# Mutating a nanobody against Plasmodium knowlesi translationally-controlled tumor protein

The target was the translationally-controlled tumor protein homolog from Plasmodium knowlesi.

Target sequence: MKVYKDVFTNDEVCSDSYNQEDPFGIADFREIAFEVKSNKRIKGNDDYGIADNSEEAVDGMGADVEQVIDIVDSFQLTSTSLSKKEYSVYIKNYMQKILKYLEEKKPDRVDVFKTKAQPLIKHILTNFDDFEFYMGESLDMDAGLTYSYYKGEEVTPRFVYISDGLYEEKF

Starting nanobody, numbered sequentially along the chain: EVQLLESGGGEVQPGGSLRLSCAASGFTSSSGQMSWYRQAPGKQREWVSTIFASGLAYYAESVKGRFTISRDNAKNTLYLQMSSLRAEDTAVYYCAKRISASGLTPGSPEFYWGQGTLVTVKP

Predicted complex (target, then binder):
């Protein structure tokens, strides 16, 4: 199993248990980003996880069942509100940070990222009202964001990651 | 006040063509994806097509190659060009815009809906 971690914070934000797809169905974006489909999860659906403990919760029976998005729950993602202007400032700074990182650590990636990231960012800015933004567990707004949107009729969101802001770690 | 008003429906022979329009007003932003849905008599409302402000479009399998979604962002107008129409395309067609929804709570996105425009395909 591989996890994907933010190169600046080491926050875990995704794993290889999710199929990677072309972002928005656009093959050209796959060189610098990937998209995954999320699913509904019932939070606390293991009502008797405490049944193994010899200690019983007084209200474990009939507790309300909350549904969550699996990726948000598994990786402790936190939604954040950004105006289009705030995002524009953020993404300009983030791109410079990634380019500096690539120049030092992965120089072969610099030209691809420079060329391919701008169309992706333009797509996000053009459709800004359709996106929600997430921070990793560290809540560091200077690190990579995770992006979500709804595709067509789907009732769970798709999540998009900028690949050059992540590294893989094997378990 | 947000409003979506469809037009262009009517009666057409099999194999014919129609162009639907949806005039949008009252939005503070012209960005965001817009969709067409349809509801045939006695059936649930079904998704037909979605288009991003960028022009990127998605289609249901039942209409691929026959329907083309488009938009004019300057006029806030959504279009659906329908061709090679079949009897099963008979439905009320609705313009829709998804209300921004949190990804923290799954399911149940809300939409702004138009009033619908009837398309009837009859031999």
């Amino acid at each position: 199993m591989k996890v994907y971690k933010d190169v600046f914070t080491n926050d875990e934000v995704c794993s290889d248990s999710y199929n990677q797809e072309d972002p928005f169905g656009i093959a050209d974006f796959r060189e610098i980003a990937f998209e995954v489909k999320s699913n509904k999860r019932i939070k606390g659906n293991d009502d008797y996880g405490i049944a193994d403990n010899s200690e019983e919760a007084v209200d474990g029976m009939g507790a309300d069942v909350e549904q969550v998005i699996d990726i948000v729950d598994s990786f402790q993602l936190t939604s954040t509100s950004l105006s289009k202007k705030e995002y524009s400032v953020y993404i300009k700074n983030y791109m410079q940070k990634i380019l500096k990182y690539l120049e030092e650590k992965k120089p072969d990636r610099v030209d691809v990222f420079k060329t391919k990231a701008q169309p992706l960012i333009k797509h996000i800015l053009t459709n800004f009202d359709d996106f929600e933004f997430y921070m990793g567990e560290s809540l560091d707004m200077d690190a990579g964001l995770t992006y979500s949107y709804y595709k067509g009729e789907e009732v769970t969101p798709r999540f998009v990651y900028i690949s050059d802001g992540l590294y893989e770690e094997k378990f | 006040e947000v409003q979506l008003l469809e037009s262009g429906g009517g009666e057409v022979q099999p194999g014919g063509s129609l162009r639907l329009s949806c005039a949008a007003s009252g939005f503070t932003s012209s960005s965001g994806q817009m969709s067409w849905y349809r509801q045939a008599p006695g059936k649930q409302r079904e998704w037909v097509s979605t288009i991003f402000a960028s022009g990127l479009a998605y289609y249901a399998e039942s209409v691929k190659g026959r329907f083309t979604i488009s938009r004019d962002n300057a006029k806030n107008t959504l279009y659906l060009q329908m061709s090679s129409l079949r009897a099963e395309d008979t439905a009320v067609y609705y313009c829709a815009k998804r209300i921004s929804a949190s990804g923290l709570t799954p399911g149940s996105p809300e939409f702004y809906w138009g009033q619908g425009t009837l398309v009837t395909v009859k031999p």

Every structure and every verdict on binding was a computed prediction, with nothing measured.

## S102N

In the S102N mutant, predicted recognition of the target about equaled that of the parent, meaning the best design so far. In the nanobody's CDR3, S102 had grazed target E132, and the asparagine hydrogen-bonded to it through its backbone. But binder R98 lost its bond to the backbone of target E154, so gains and losses may have canceled. The starting design stayed.

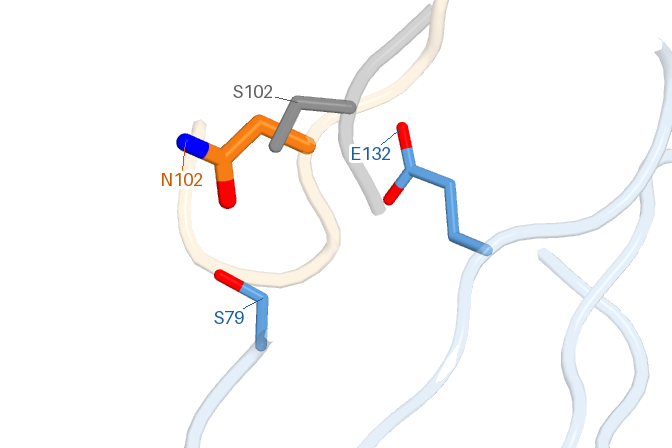
S102N beside target S79 and E132, with the old side chain in gray, the new one in orange and target residues in blue. The close-ups each come from a single predicted structure, whose polar contacts are dashed; the description keeps to bonds found in a majority of the models.

## S54A+S100P+S108G

The prediction for S54A+S100P+S108G was a slight improvement, and it became the parent. In CDR2, S54 had only skimmed target H123, T126 and N127, whereas alanine rested on T126 and made a backbone hydrogen bond to N127. In CDR3, position 100 stayed marginal to target D129, and G108 came within reach of target Y150 and V155. A methyl group plausibly suited the threonine surface, but no mutation could be credited alone.

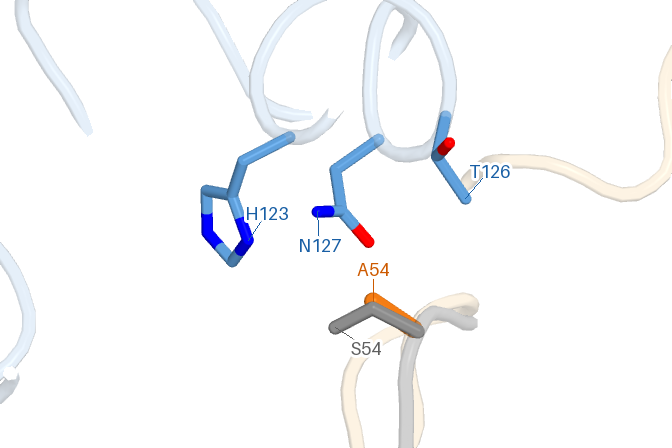
S54A beside target H123, T126 and N127.

## Q33Y

Predicted binding of Q33Y was far weaker than the parent's. In CDR1, Q33 had lain against target D130 and hydrogen-bonded to it through its backbone. With tyrosine, the nanobody could not be placed reliably. A rigid ring may have been too bulky for the space a flexible glutamine had filled.

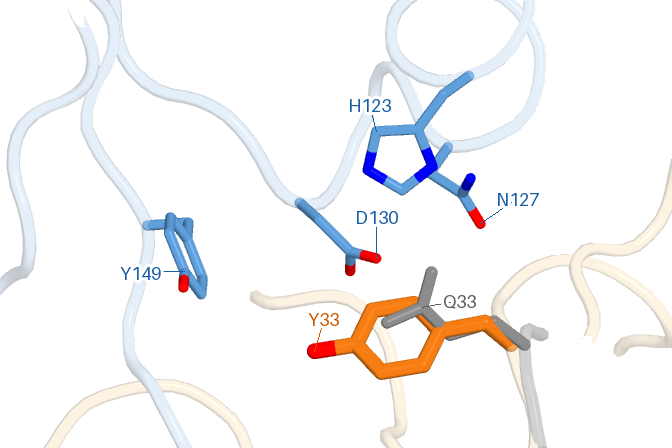
Q33Y with target H123, N127, D130 and Y149, the old binder laid onto the new pose.

## Q33T+S102R+G107F

In the Q33T+S102R+G107F mutant, modeled recognition was poorer than in the parent. Binder T33 kept the backbone bond to target D130 and traded glutamine's packing for a side-chain hydrogen bond. R102 lost the serine's bond to target S81 and only brushed target E132, despite their opposite charges. F107 hardly reached target V155. The loss could not be assigned to one mutation, and the set was dropped.

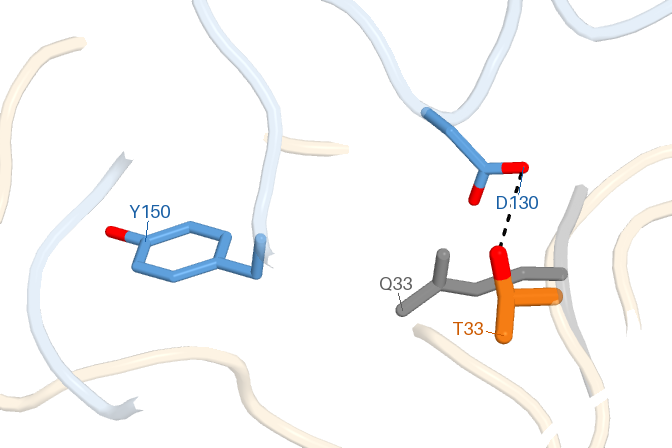
Q33T beside target D130 and Y150.

## L104R

For L104R, the computed result was a large setback. This CDR3 leucine had nestled against target I69 and V72, and the mutant gave no trustworthy complex. Both partners were hydrophobic, so they probably offered nothing to repay the cost of stripping water from a charged arginine.

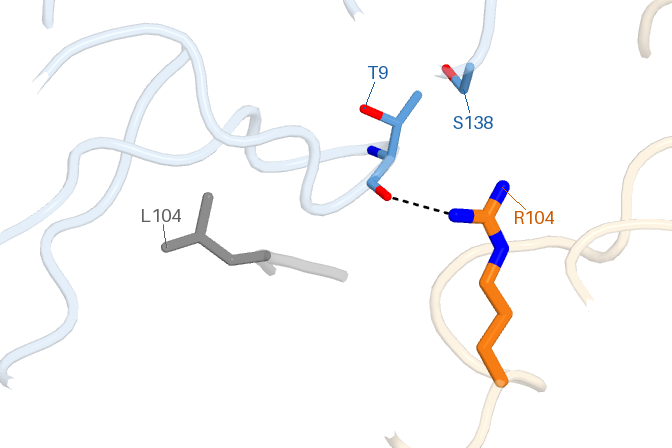
L104R with target T9 and S138, the old binder laid onto the new pose.

## L56F

L56F was predicted to bind far more weakly than the parent. L56 in CDR2 had leaned on target F24. Although two aromatic rings often pair well, no dependable arrangement emerged with phenylalanine, suggesting that size and shape mattered here as well as hydrophobicity.

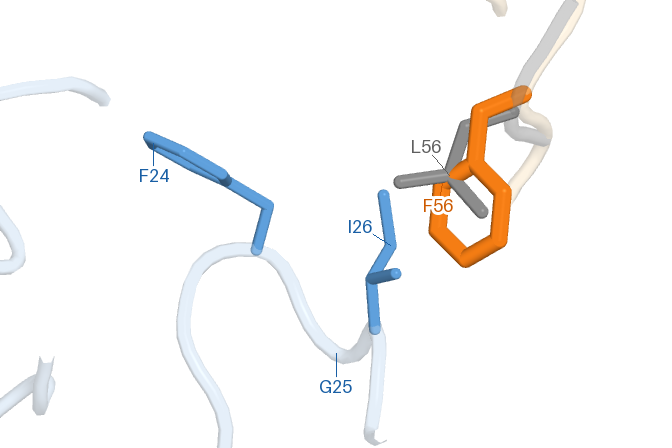
L56F beside target F24, G25 and I26.

## P109N

With P109N, predicted recognition was far poorer than in the parent. P109 in CDR3 had sat against target Y150 and V155, and the mutant's position on the target was unresolved. Asparagine put a polar amide in place of a nonpolar ring and freed the backbone, and either change could have hurt.

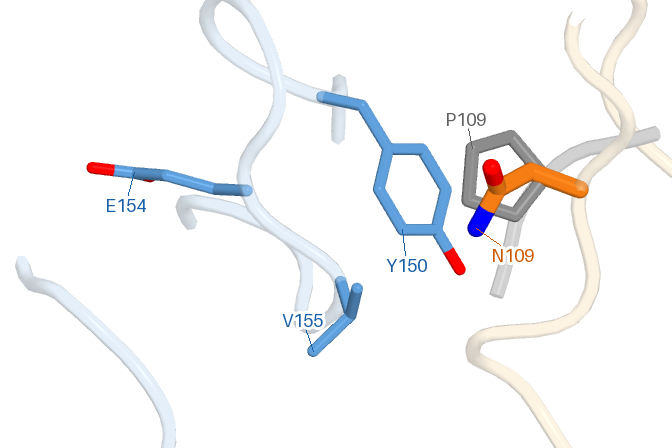
P109N beside target Y150, E154 and V155.

## G32Y+Y58W+R98W

G32Y+Y58W+R98W amounted to a large predicted setback. Binder G32 had lain at the edge of target D129 and D130, and binder R98 against target Y150. Binder Y58 had bonded to the backbone of target F24 while covering K151 and G152. No credible complex remained with the large aromatics. Crowding was a plausible cause, though its location was unknown.

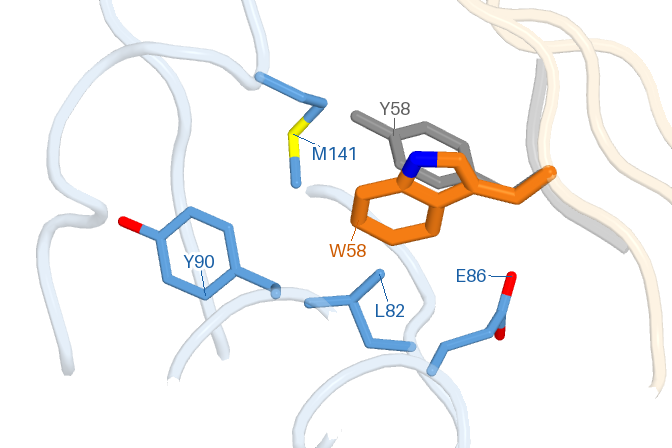
Y58W with target L82, E86, Y90 and M141, the old binder laid onto the new pose.

## A101P

Computed binding of A101P was on par with the parent's. In CDR3, proline turned alanine's faint contact with target E132 into real packing. Meanwhile binder S102 lost its bond to target S81, and binder P109 left target V155. The loop seemed to have exchanged contacts without profit, and alanine stayed.

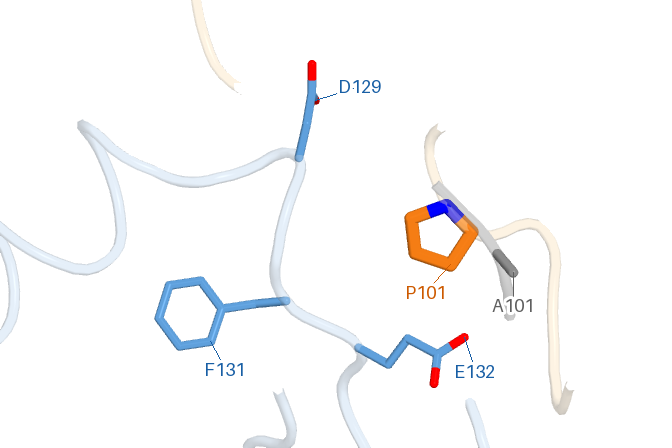
A101P beside target D129, F131 and E132.

## Y58D

In the Y58D mutant, predicted recognition roughly matched the parent's. Aspartate gave up this CDR2 tyrosine's bond to the backbone of target F24 and only grazed target K151 and G152. New backbone bonds, from binder A101 to target E132 and binder T105 to target Y150, may have compensated. The ring appeared dispensable, but it was retained.

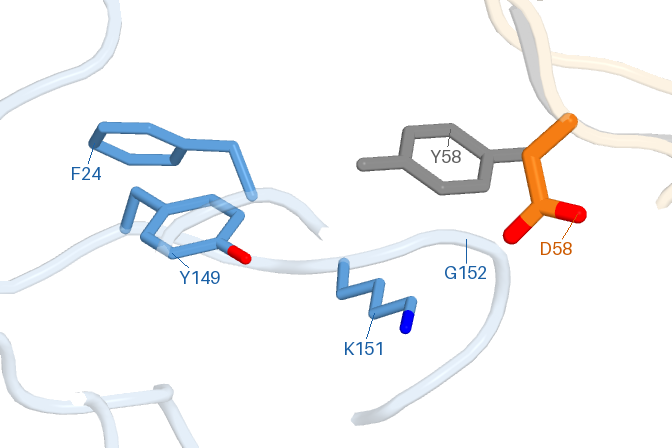
Y58D beside target F24, Y149, K151 and G152.

## G107F

The prediction for G107F alone was an improvement, and it became the parent. Glycine had scarcely met target K40 and V155. Phenylalanine spread across the target's strand residues K40, Q67, V68 and I69, while binder G108 gained a backbone-to-backbone bond with target V155. The ring probably buried nonpolar surface that glycine could not cover.

Alongside Q33T+S102R, the same phenylalanine had made almost no contact. A losing combination had therefore concealed a useful mutation.

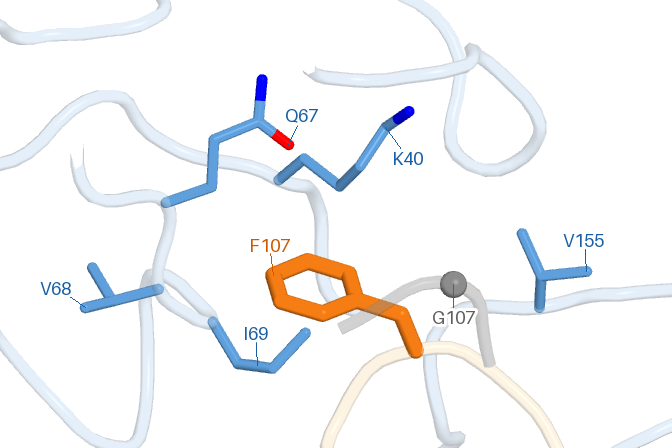
G107F beside target K40, Q67, V68, I69 and V155.

## F52Y

Predicted binding of F52Y was far stronger than the parent's, and the mutation was carried forward. In CDR2, F52 had touched target N127, D130 and Y149. Tyrosine stayed against D130 and hydrogen-bonded to the backbone of target Y150 and G152. The only added group was a hydroxyl, which likely satisfied backbone polar groups while preserving the ring's bulk.

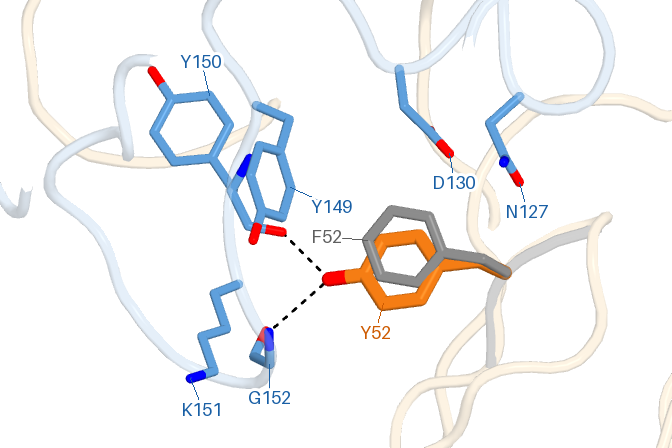
F52Y beside target N127, D130, Y149, Y150, K151 and G152.

## A54S+P100S+G108S

With A54S+P100S+G108S, which restored the original serines, modeled recognition was poorer than in the parent. S54 added a side-chain bond to target N127, and S100 replaced proline's packing against target D129 with a bond to its backbone. S108 lost glycine's backbone pairing with target V155.

New hydrogen bonds were thus no guarantee of progress. Proline and glycine may have favored a better CDR3 shape, but the effects were not separated, and A54, P100 and G108 all stayed.

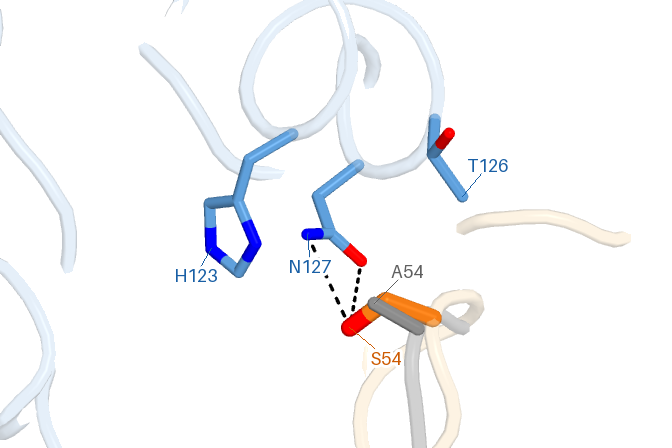
A54S beside target H123, T126 and N127.

## S29F

S29F came out as a large predicted setback. In CDR1, serine had hydrogen-bonded to target D129, whereas phenylalanine found no lasting partner, and binder S31 lost its packing against the same aspartate. Y58D had shed the S29 bond without a net penalty, so a wider disturbance of CDR1 seemed likelier than the loss of that bond alone.

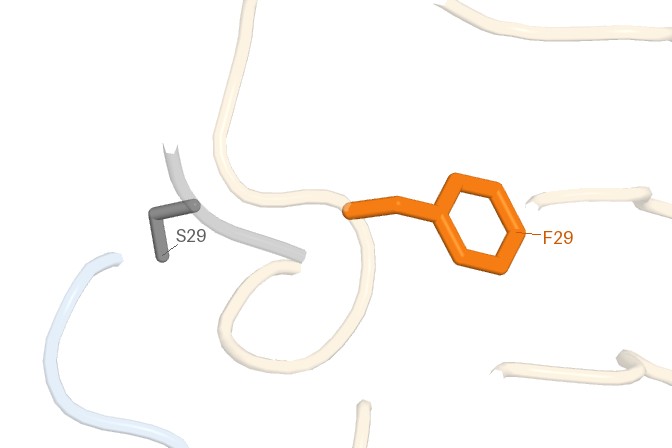
S29F with the old binder laid onto the new pose and no target residue close enough to draw.

## S31N

S31N was predicted to bind about as well as the parent. Like the CDR1 serine, asparagine lay against target D129 and bonded to its backbone, but it lost the bond to that side chain and the contact with target N127. A new backbone pairing between binder A101 and target D129 may have made up the difference. Serine was kept.

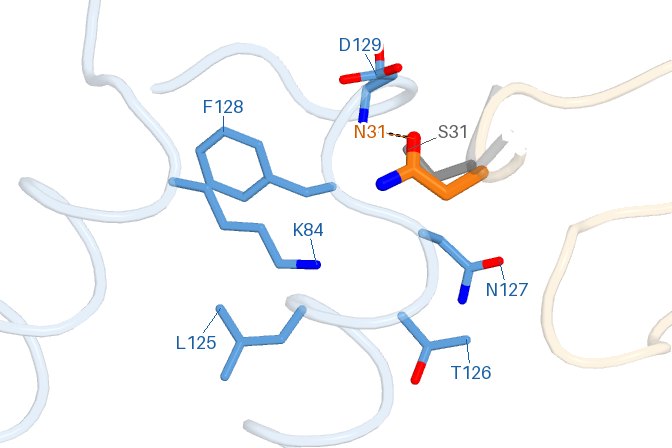
S31N beside target K84, L125, T126, N127, F128 and D129.

## P109L

In the P109L mutant, computed recognition was far poorer than in the parent. Leucine kept proline's contact with target Y150 and added target V155, so local packing did not explain the result. Farther away, binder S31 and R98 lost bonds to the backbone of target D129 and D130, respectively. With both polar and hydrophobic replacements faring badly, proline's hold on the loop's shape looked important.

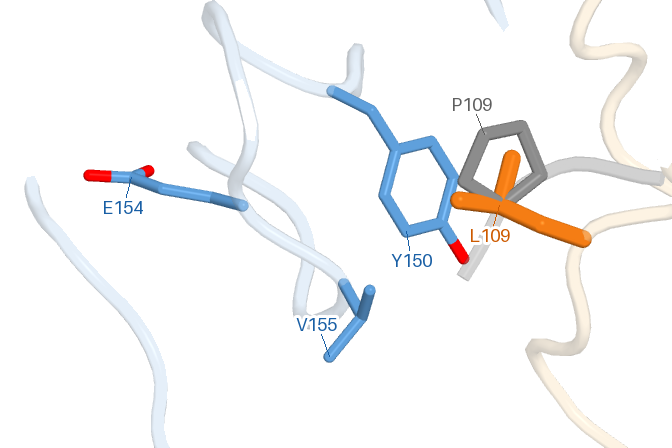
P109L beside target Y150, E154 and V155.

## S29F+Q33S+F107L

The modeled result for S29F+Q33S+F107L was a large setback. Binder F29 again lost the bond to target D129, and S33 swapped packing against target D130 for a side-chain hydrogen bond. L107 lay on target Q67, V68 and I69, where the parent's phenylalanine had covered K40 and Q67. S29F had been very damaging alone, so this mutant said little about its companions.

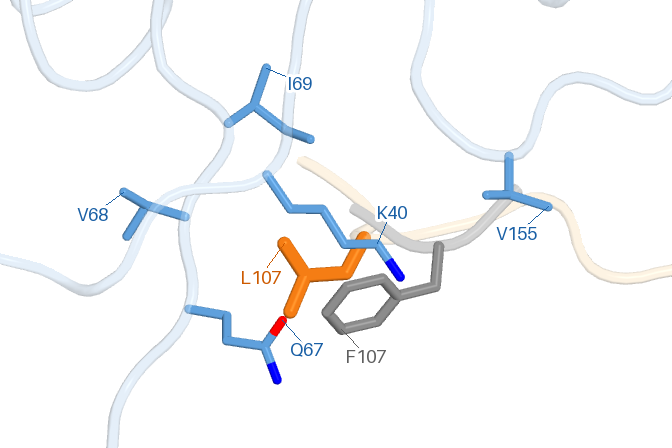
F107L beside target K40, Q67, V68, I69 and V155.

## P106I

Predicted binding of P106I was probably weaker than the parent's. The CDR3 proline had rested on target I69, while isoleucine only skimmed target Q67 and I69. Binder S31 also lost its hydrogen bonds to target D129. The proline may have helped seat the loop, and it was retained.

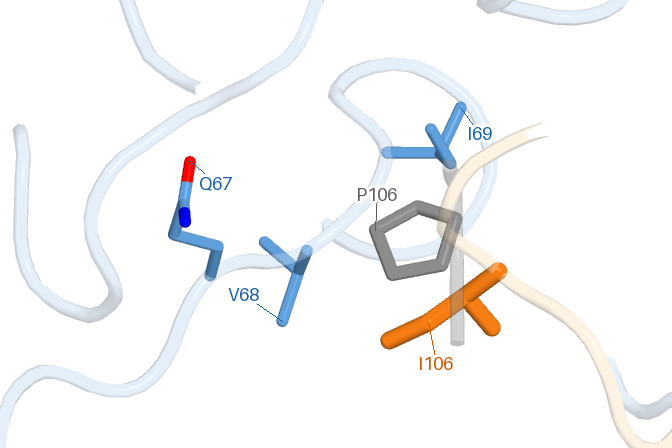
P106I beside target Q67, V68 and I69.

## L56I

In the L56I mutant, predicted recognition improved over the parent, and the mutation was kept. Leucine by then made only glancing contact with target F24, and isoleucine settled against target I26. Binder T105 gained a backbone bond to target Y150, while binder P106 left target I69. Branching nearer the backbone apparently suited this hydrophobic loop, where the larger phenylalanine had fared badly.

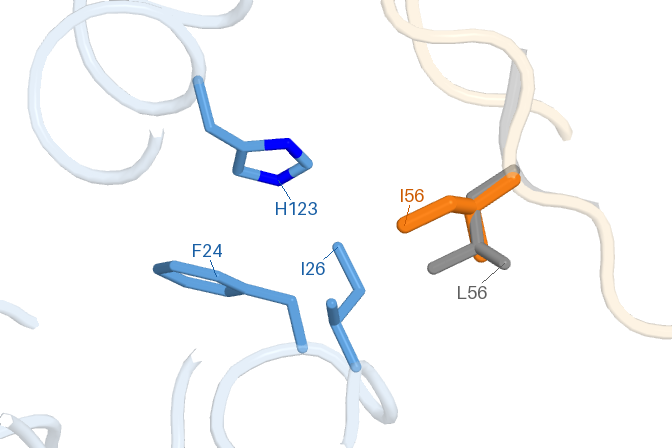
L56I beside target F24, I26 and H123.

## The final design: F52Y+S54A+L56I+S100P+G107F+S108G

The L56I mutant, carrying every mutation adopted before it, was the best design overall. It was predicted to bind far better than the starting nanobody, and its interface was modeled with confidence.

Final sequence: EVQLLESGGGEVQPGGSLRLSCAASGFTSSSGQMSWYRQAPGKQREWVSTIYAAGIAYYAESVKGRFTISRDNAKNTLYLQMSSLRAEDTAVYYCAKRIPASGLTPFGPEFYWGQGTLVTVKP

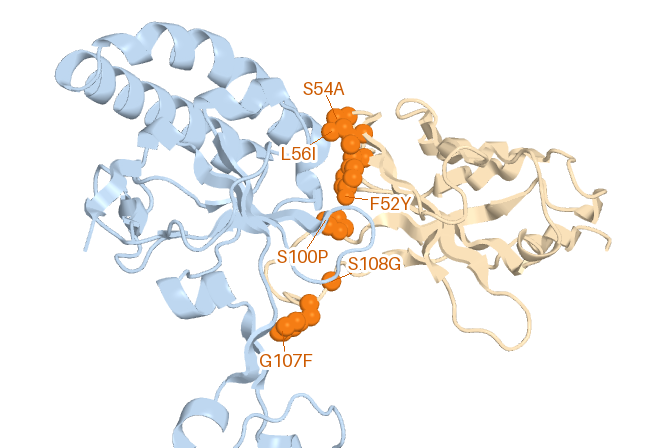
The whole final complex, with the target in pale blue, the binder in pale orange and side chains that differ from the start as orange spheres.

## What this target wanted from a binder

The predictions most clearly favored a tyrosine at binder position 52 to reach the backbone of target Y150 and G152, an isoleucine at 56 against target I26, and a large hydrophobic side chain, here phenylalanine, at 107 over target K40 and Q67 to I69.

Around target D129 and D130, they favored polar side chains on the binder: serine at 29, serine or asparagine at 31, and glutamine at 33. Binder R98 ended in a salt bridge with target D130, and framework W47 covered target G152 and E153, though neither was tested alone. In CDR3, the predictions favored leucine at 104, proline at 109 and probably proline at 106. Binder A54, P100 and G108 were favored as a group, while positions 58, 101 and 102 each tolerated a substitution.

The changes to avoid were aromatic bulk at binder positions 29, 33 and 56, arginine at 104, and replacement of P109. Overall, the predictions favored side chains that reached nearby backbone groups or hydrophobic surface while leaving the loop prolines and the polar contacts of CDR1 in place.